# Designing a minibinder for a bacterial SCP2 domain

A lysine stood out at this site on a bacterial SCP2 domain-containing protein, offering a long hydrocarbon stem and a charged tip beside a patch of leucine, phenylalanine and methionine.

Target sequence: MVTYYGKSWLEACRKNLNESAEHLKKAAKLNGKFMFRVWDGPDGKDRVAVWDFASGKCTSVTFEAKPAPWKELRESPYDDSFVTRFSCPFNMMARLNRGEMSPLKALASPEYKVEGKKTQLFKMMPGLNSWNEHNAKVACDYAFSKTDDDGTAV

Starting binder, 63 residues: MSEAEKEASRKLISHFKAGKDAGMSLSELIEKLRNSPDFKSMSEDTFKALILLNIDEAIRIFQ

Predicted structure:
């Protein structure tokens, strides 16, 4: 079973989105690059992923993990080449993905940060919701029961 | 943005200020506002988008 917000899970999500006619229809206005910074994973690492969309199709997703706290990533300024940058502790991201926490409650939390072009996000909301719903259907291990040889859950 | 979306944002910001003055947390206020007369007819997607659009100002008010 792949690890939540690990490399294999990210690629499985990308495939699932791109194979879904329902998603591609709902997400026709979903375009651009989105960065997620995910803090304090159960393996002691911070994660970053960049999702790139063209009319709802995820054209690439990248992954990198480094020991927490990954200072350079945590202190990096928002880069406006991204539509949005989201930043969140791993445990909160996992609760959101399991449906155990409301997105509205997360938005009100000081630990959940949304930076970028929020007017564009307003127009993309059906695509963002479809993206989240499809990701939530991809089976994954939240407890990091398995790691690779270097101790990184992927 | 439409004029209706701008007016909804102004109304939302007014509620944030009043809720802060009444000692409510931002999370409690957002949950209460969802079903309030000003917003209950709004779809979930539209309400989420309205909150997202105004979240930076909400955080400033509640600091």
């Amino acid at each position: 079973m792949v690890t939540y917000y690990g490399k294999s899970w990210l690629e499985a999500c990308r495939k699932n989105l791109n194979e879904s006619a329902e998603h591609l229809k709902k997400a026709a206005k979903l375009n651009g690059k989105f960065m997620f910074r995910v803090w304090d994973g159960p393996d002691g690492k911070d994660r970053v992923a960049v999702w790139d969309f063209a009319s709802g199709k995820c054209t690439s997703v990248t992954f990198e993990a480094k020991p927490a706290p990954w200072k350079e990533l945590r202190e990096s300024p928002y880069d406006d080449s991204f539509v949005t940058r989201f930043s969140c502790p791993f445990n909160m991201m996992a609760r959101l993905n399991r449906g155990e926490m409301s997105p509205l409650k997360a938005l009100a939390s000081p630990e959940y940060k949304v930076e970028g072009k929020k007017t564009q996000l307003f127009k993309m909301m059906p695509g963002l919701n479809s993206w989240n719903e499809h990701n939530a259907k991809v089976a994954c291990d939240y407890a990091f029961s398995k790691t690779d040889d270097d101790g990184t859950a992927v | 943005m439409s004029e209706a979306e701008k007016e909804a944002s102004r109304k939302l910001i007014s509620h944030f200020k009043a809720g802060k003055d009444a000692g409510m947390s931002l999370s409690e206020l957002i949950e209460k506002l969802r079903n309030s007369p000003d917003f209950k007819s709004m779809s979930e997607d539209t309400f989420k988008a309205l909150i997202l659009l105004n979240i930076d100002e909400a955080i400033r008010i509640f600091q």

That lysine, the target's Lys118, faced the binder's third helix. Each step edited the reference, meaning the best design so far, and was judged against it. All structures and outcomes here came from computation, and none from experiment.

## The salt bridge and the nonpolar patch

The first step put tyrosine in place of the binder's Asp56, which had formed a salt bridge with target Lys118. The predicted effect was strongly unfavorable. The variant could not be placed reliably on the target, plausibly because a neutral ring could not replace the charge pairing.

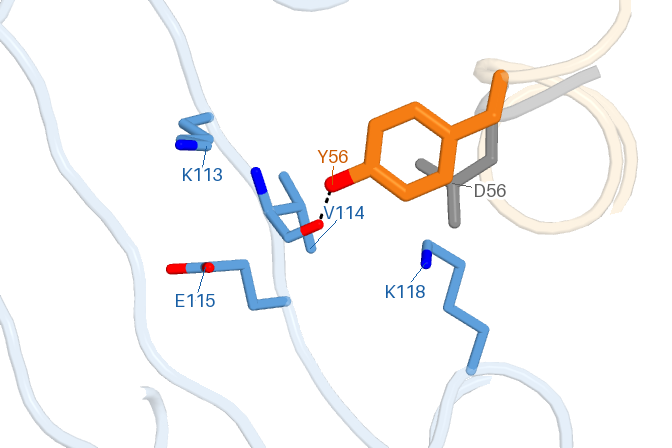
Tyrosine (orange) in place of Asp56 (gray), with target Lys113, Val114, Glu115 and Lys118 in blue. Only one of the repeated predictions is pictured each time, with dashes for its possible hydrogen bonds; the text follows the consensus of the predictions, so the two can differ.

Next came threonine in place of Asp45 and alanine in place of Phe47. The aspartate had touched target Met125 and hydrogen-bonded to Asn129, while the phenylalanine had rested on target Leu104. When the pair was modeled, the complex was destabilized. Its geometry was uncertain, and either a lost hydrogen bond or lost nonpolar surface could have been responsible.

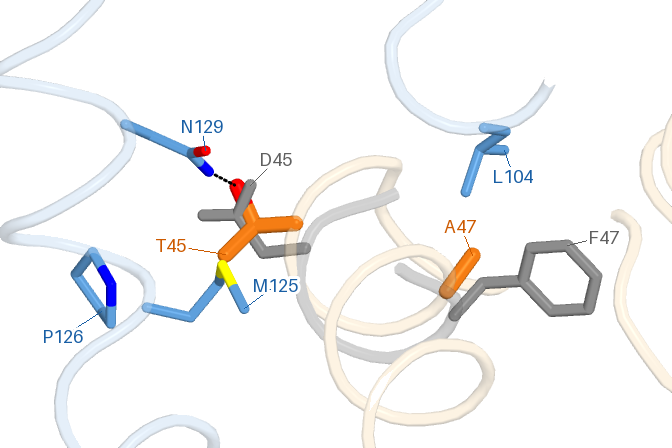
Threonine and alanine in place of Asp45 and Phe47, with target Leu104, Met125, Pro126 and Asn129.

Alanine in place of Met1, which had grazed target Thr119, was paired with phenylalanine in place of Leu26, which had lain against target Ala108. Together they greatly reduced predicted binding. No dependable arrangement emerged. The ring may have crowded Ala108, though neither edit was tested alone.

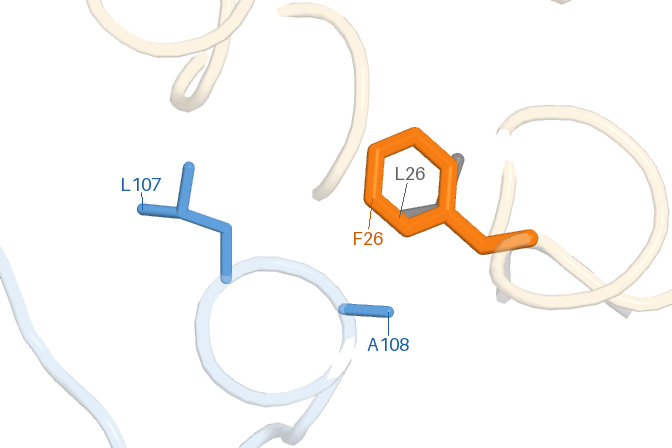
Phenylalanine in place of Leu26, with target Leu107 and Ala108.

The next step put valine in place of Ala49, which had touched target Phe122 and Met125, and phenylalanine in place of Leu52, which had touched target Val114 and Leu121. In the prediction, this seemed to hurt badly. The binder's placement was unresolved; enlarging one or both central side chains may have held the surfaces apart.

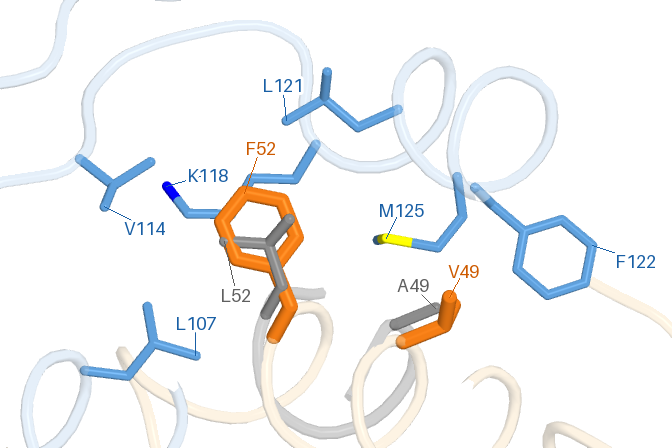
Valine and phenylalanine in place of Ala49 and Leu52, with target Val114, Leu121, Phe122 and Met125.

Tryptophan was then tried in place of Asp56, the partner of target Lys118. The calculation placed it far below the reference and gave no trustworthy structure. As with tyrosine, lost charge or added bulk could explain the result, and these two edits could not separate them.

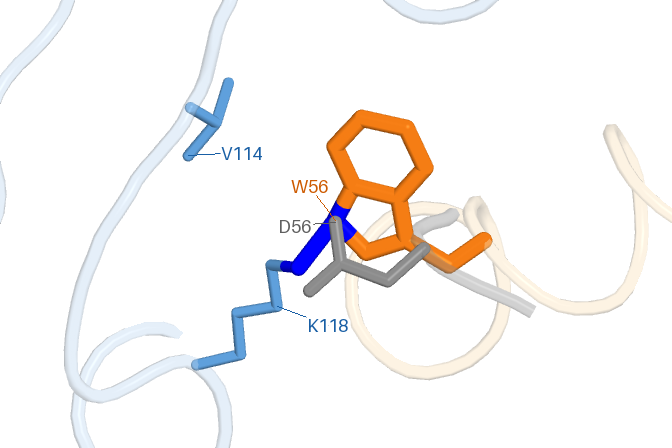
Tryptophan in place of Asp56, with target Val114 and Lys118.

## Around the target's Phe122 and Leu107

On the binder's first helix, leucine went in place of Glu5, which had leaned on target Phe122. Neither design was clearly the better predicted binder, so the reference stayed. Leucine met the same ring, suggesting that this contact did not depend on charge.

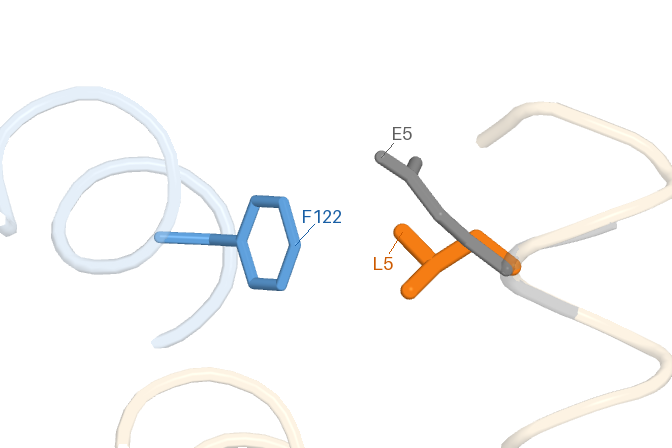
Leucine in place of Glu5, with target Phe122.

Aspartate in place of Glu5, the neighbor of target Phe122, came with phenylalanine in place of Ile55, which had contacted target Leu107 and Lys118. The combination was computed to be highly unfavorable. Without a reliable structure, the loss could not be assigned to the shorter acid or the larger ring.

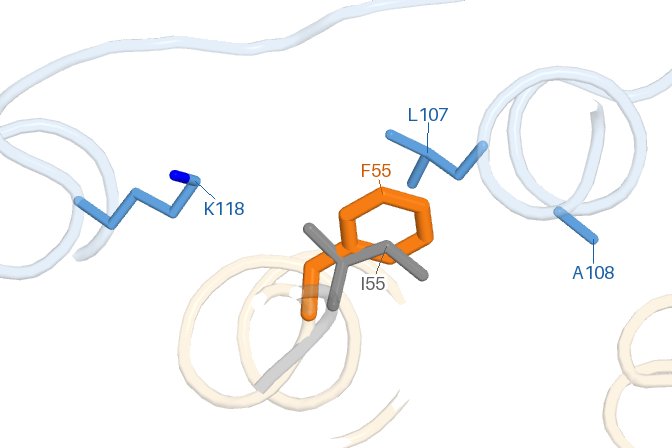
Phenylalanine in place of Ile55, with target Leu107, Ala108 and Lys118.

Tyrosine alone then went in place of Ile55, beside the same target Leu107 and Lys118. The modeled complex was about as stable as before, and the edit was not kept. Tyrosine retained both contacts, reached target Val114 and hydrogen-bonded to the backbone of Tyr112 and Val114, while binder Asp45 lost touch with target Met125. Gains and losses may have canceled. A ring could evidently fit here, so size alone was unlikely to explain the preceding step.

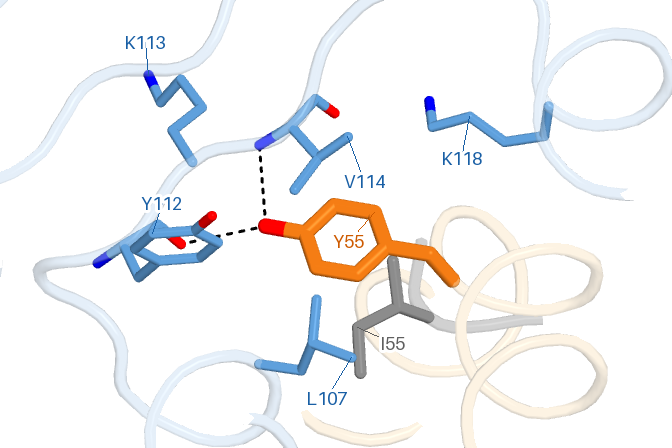
Tyrosine in place of Ile55, with target Leu107, Tyr112, Val114 and Lys118.

Lysine was put in place of Leu53, which had nestled against target Lys118, Thr119 and Phe122. Relative to the reference, this reduced predicted binding. The new contacts were uncertain, but a positive charge probably sat poorly between a nonpolar ring and another lysine.

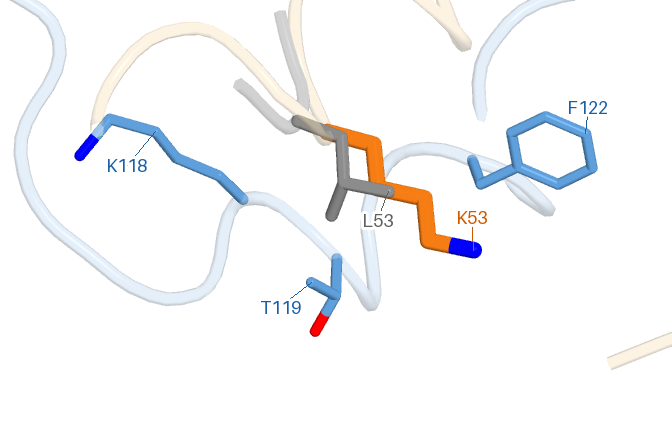
Lysine in place of Leu53, with target Lys118, Thr119 and Phe122.

## Along the binder's third helix

Isoleucine in place of Leu52 reshaped the side chain that had met target Val114 and Leu121. The edit seemed to help predicted binding and entered the reference. Isoleucine kept those partners and added target Leu107 and Lys118. Elsewhere, binder Ile30 reached target Ala108, while binder Lys48 and Ile51 left target Leu104. Branching nearer the backbone apparently fitted this hollow better without adding volume.

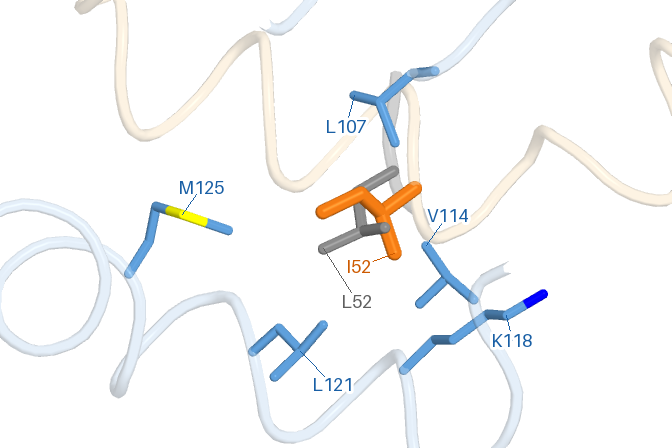
Isoleucine in place of Leu52, with target Leu107, Val114, Lys118, Leu121 and Met125.

Glutamine followed in place of Lys48, which now lay against target Pro103 and Met125. The prediction put this variant far above the reference, which it replaced. Glutamine touched target Leu104 and Met125 and hydrogen-bonded to Asn129. Binder Ala49 and Ile52 gained contact with Met125, and binder Ile51 with Leu104, although binder Ile30 left target Ala108. A shorter, neutral amide probably let the helix settle closer while supplying a polar partner.

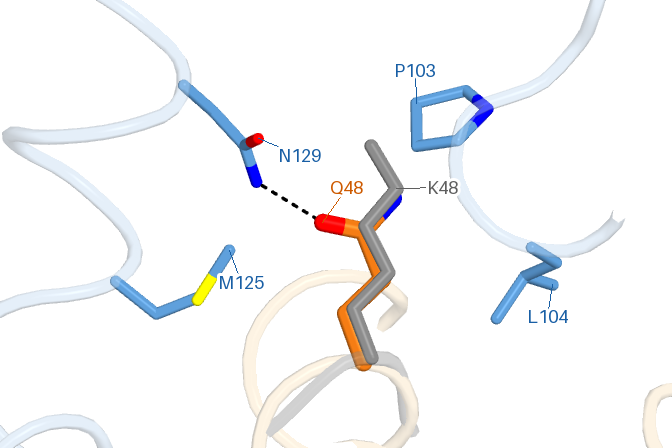
Glutamine in place of Lys48, with target Pro103, Leu104, Met125 and Asn129.

Alanine in place of His15 and lysine in place of Ile59 changed two residues that had made no lasting contact with the target. Of the two designs, the variant was the better predicted binder, and both edits were carried forward. Ala15 stayed out of the interface, whereas Lys59 touched target Ala108 and hydrogen-bonded to the backbone of Leu107, Ser109 and Tyr112. Lysine's charged tip suits exposed carbonyl oxygens, a plausible explanation, although its effect was not isolated.

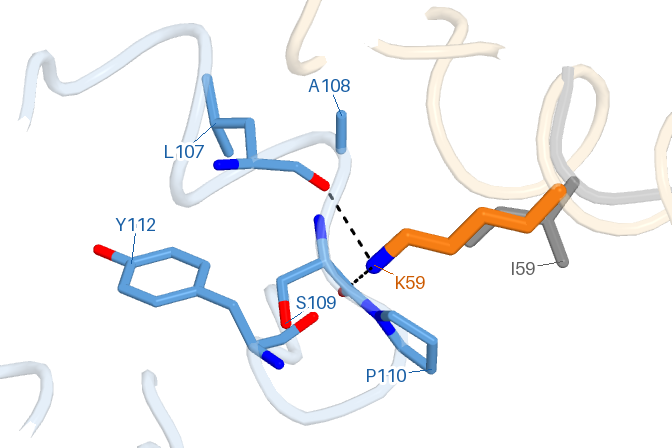
Lysine in place of Ile59, with target Leu107, Ala108, Ser109, Pro110 and Tyr112.

## The target's Leu104 and the central hollow

Histidine went in place of Phe47, which had covered target Leu104. The predicted effect was unfavorable. Histidine only brushed that leucine, and binder Gln48 lost contact with it. The smaller, more polar ring was presumably a poorer match for a hydrocarbon side chain.

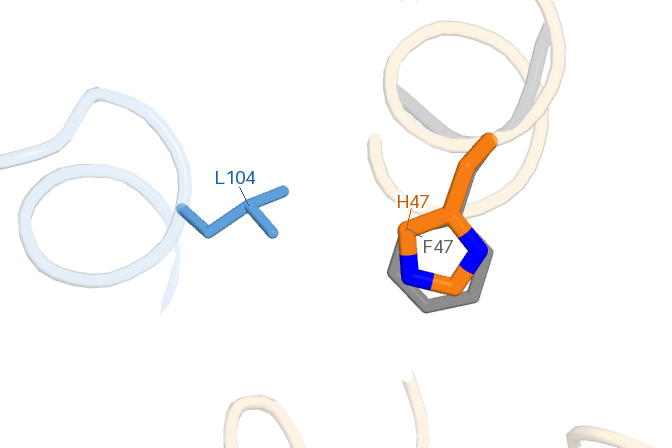
Histidine in place of Phe47, with target Leu104.

Valine in place of Ile30 shortened another neighbor of target Leu104. When modeled, the complex was essentially unaffected in stability, and isoleucine stayed. Valine still reached Leu104, which gained binder Arg34 as a contact and lost binder Gln48. Small rearrangements seemed to absorb the missing carbon.

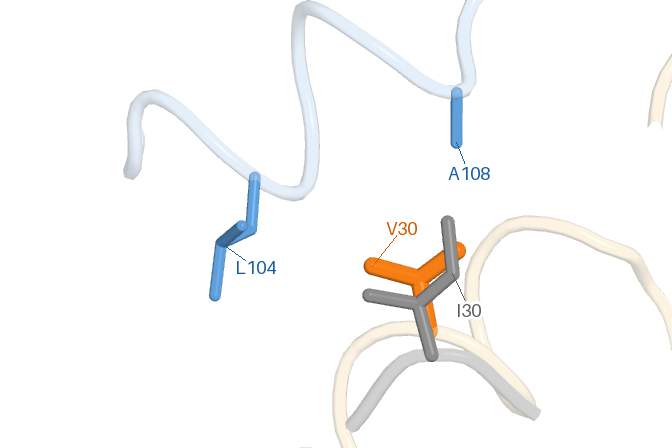
Valine in place of Ile30, with target Leu104 and Ala108.

Arginines were then put in place of Ala49 and Ile52. The alanine had faced target Phe122 and Met125, and the isoleucine target Leu107, Val114, Lys118, Leu121 and Met125. Predicted binding fell sharply. No convincing complex formed, probably because this largely nonpolar surface could not accommodate long, charged side chains at one or both positions.

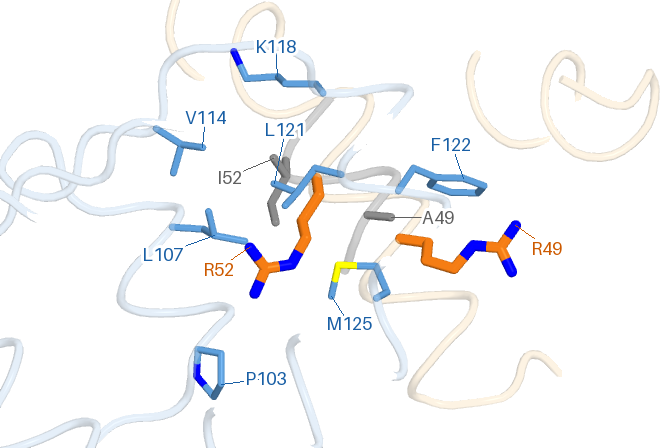
Arginines in place of Ala49 and Ile52, with target Leu107, Val114, Lys118, Leu121, Phe122 and Met125.

## The flanks of the interface

Lysine in place of Glu44 reversed the charge of a residue that had skimmed target Leu104. The edit seemed to do nothing in the prediction and was set aside. Lysine made only glancing contact with target Asn129 and Glu133, likely too little to matter.

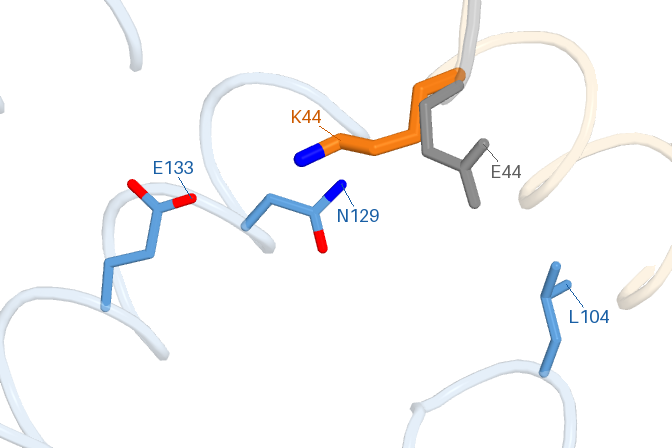
Lysine in place of Glu44, with target Leu104, Asn129 and Glu133.

Lysine was also tried in place of Leu26, which had rested on target Ala108. The calculation placed it below the reference. Lysine still touched Ala108, so the contacts did not explain the loss, though partly burying a charge may have carried a cost.

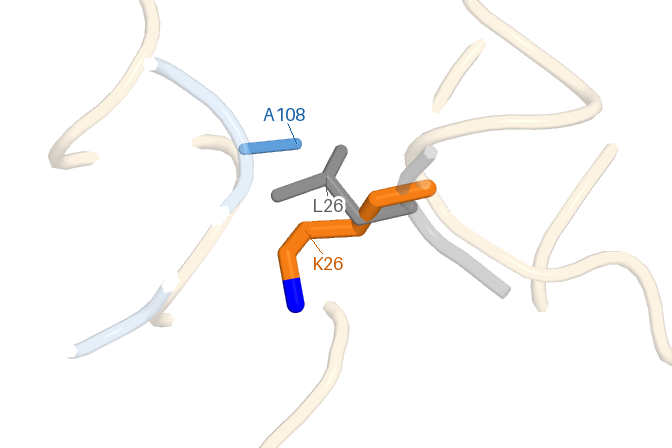
Lysine in place of Leu26, with target Ala108.

Phenylalanine went in place of Leu53, beside target Lys118, Thr119 and Phe122. Neither design was predicted to bind appreciably better, and leucine remained. The ring kept the same partners, while Phe122 gained binder Met1 and lost binder Thr46. Given the earlier lysine result at position 53, nonpolar character seemed more important than exact shape.

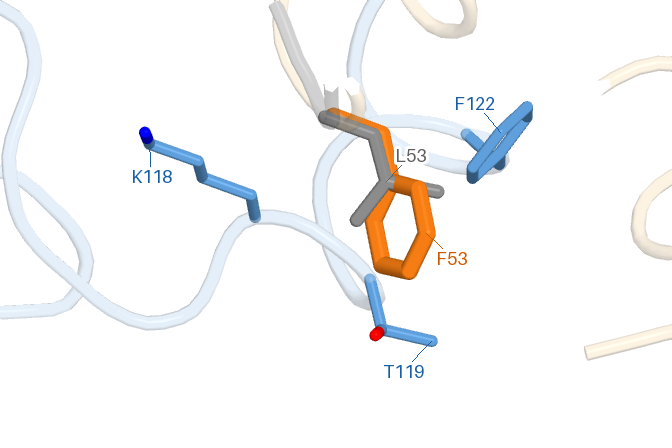
Phenylalanine in place of Leu53, with target Lys118, Thr119 and Phe122.

## The interface as a whole

The best design carried alanine in place of His15, glutamine in place of Lys48, isoleucine in place of Leu52 and lysine in place of Ile59. It was predicted to bind far better than the start, with a confidently modeled interface.

Final sequence: MSEAEKEASRKLISAFKAGKDAGMSLSELIEKLRNSPDFKSMSEDTFQALIILNIDEAKRIFQ

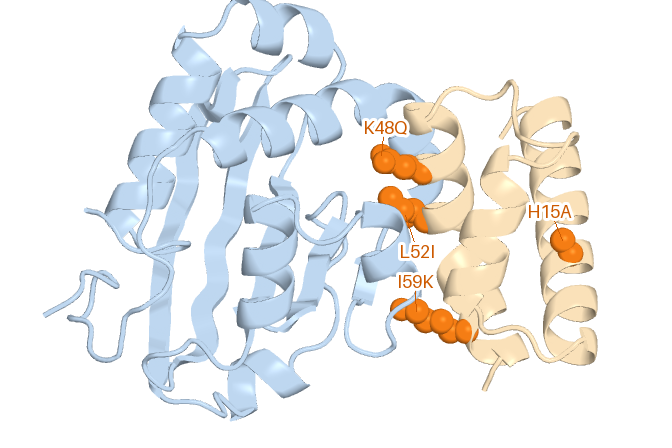
The final complex, with the target pale blue, the binder pale orange and the changed side chains as orange spheres.

The predictions favored a third helix with a closely fitted nonpolar center: isoleucine at binder position 52, a small alanine at 49, and leucine or phenylalanine at 53. Position 55 accepted isoleucine or tyrosine. Against target Leu104, they favored phenylalanine at 47 and isoleucine or valine at 30, with leucine at 26 beside target Ala108.

Around that center, the favored design offered specific polar partners: Asp56 for target Lys118, Gln48 and Asp45 for target Asn129, and Lys59 for the target backbone around Ser109. The evidence for binder positions 45, 49 and 59 came only from paired edits.

The predictions argued against replacing the salt bridge with an aromatic ring, putting positive charge on the nonpolar contacts, or enlarging positions 49 and 52 together. Single edits at peripheral positions 5 and 44 made little difference.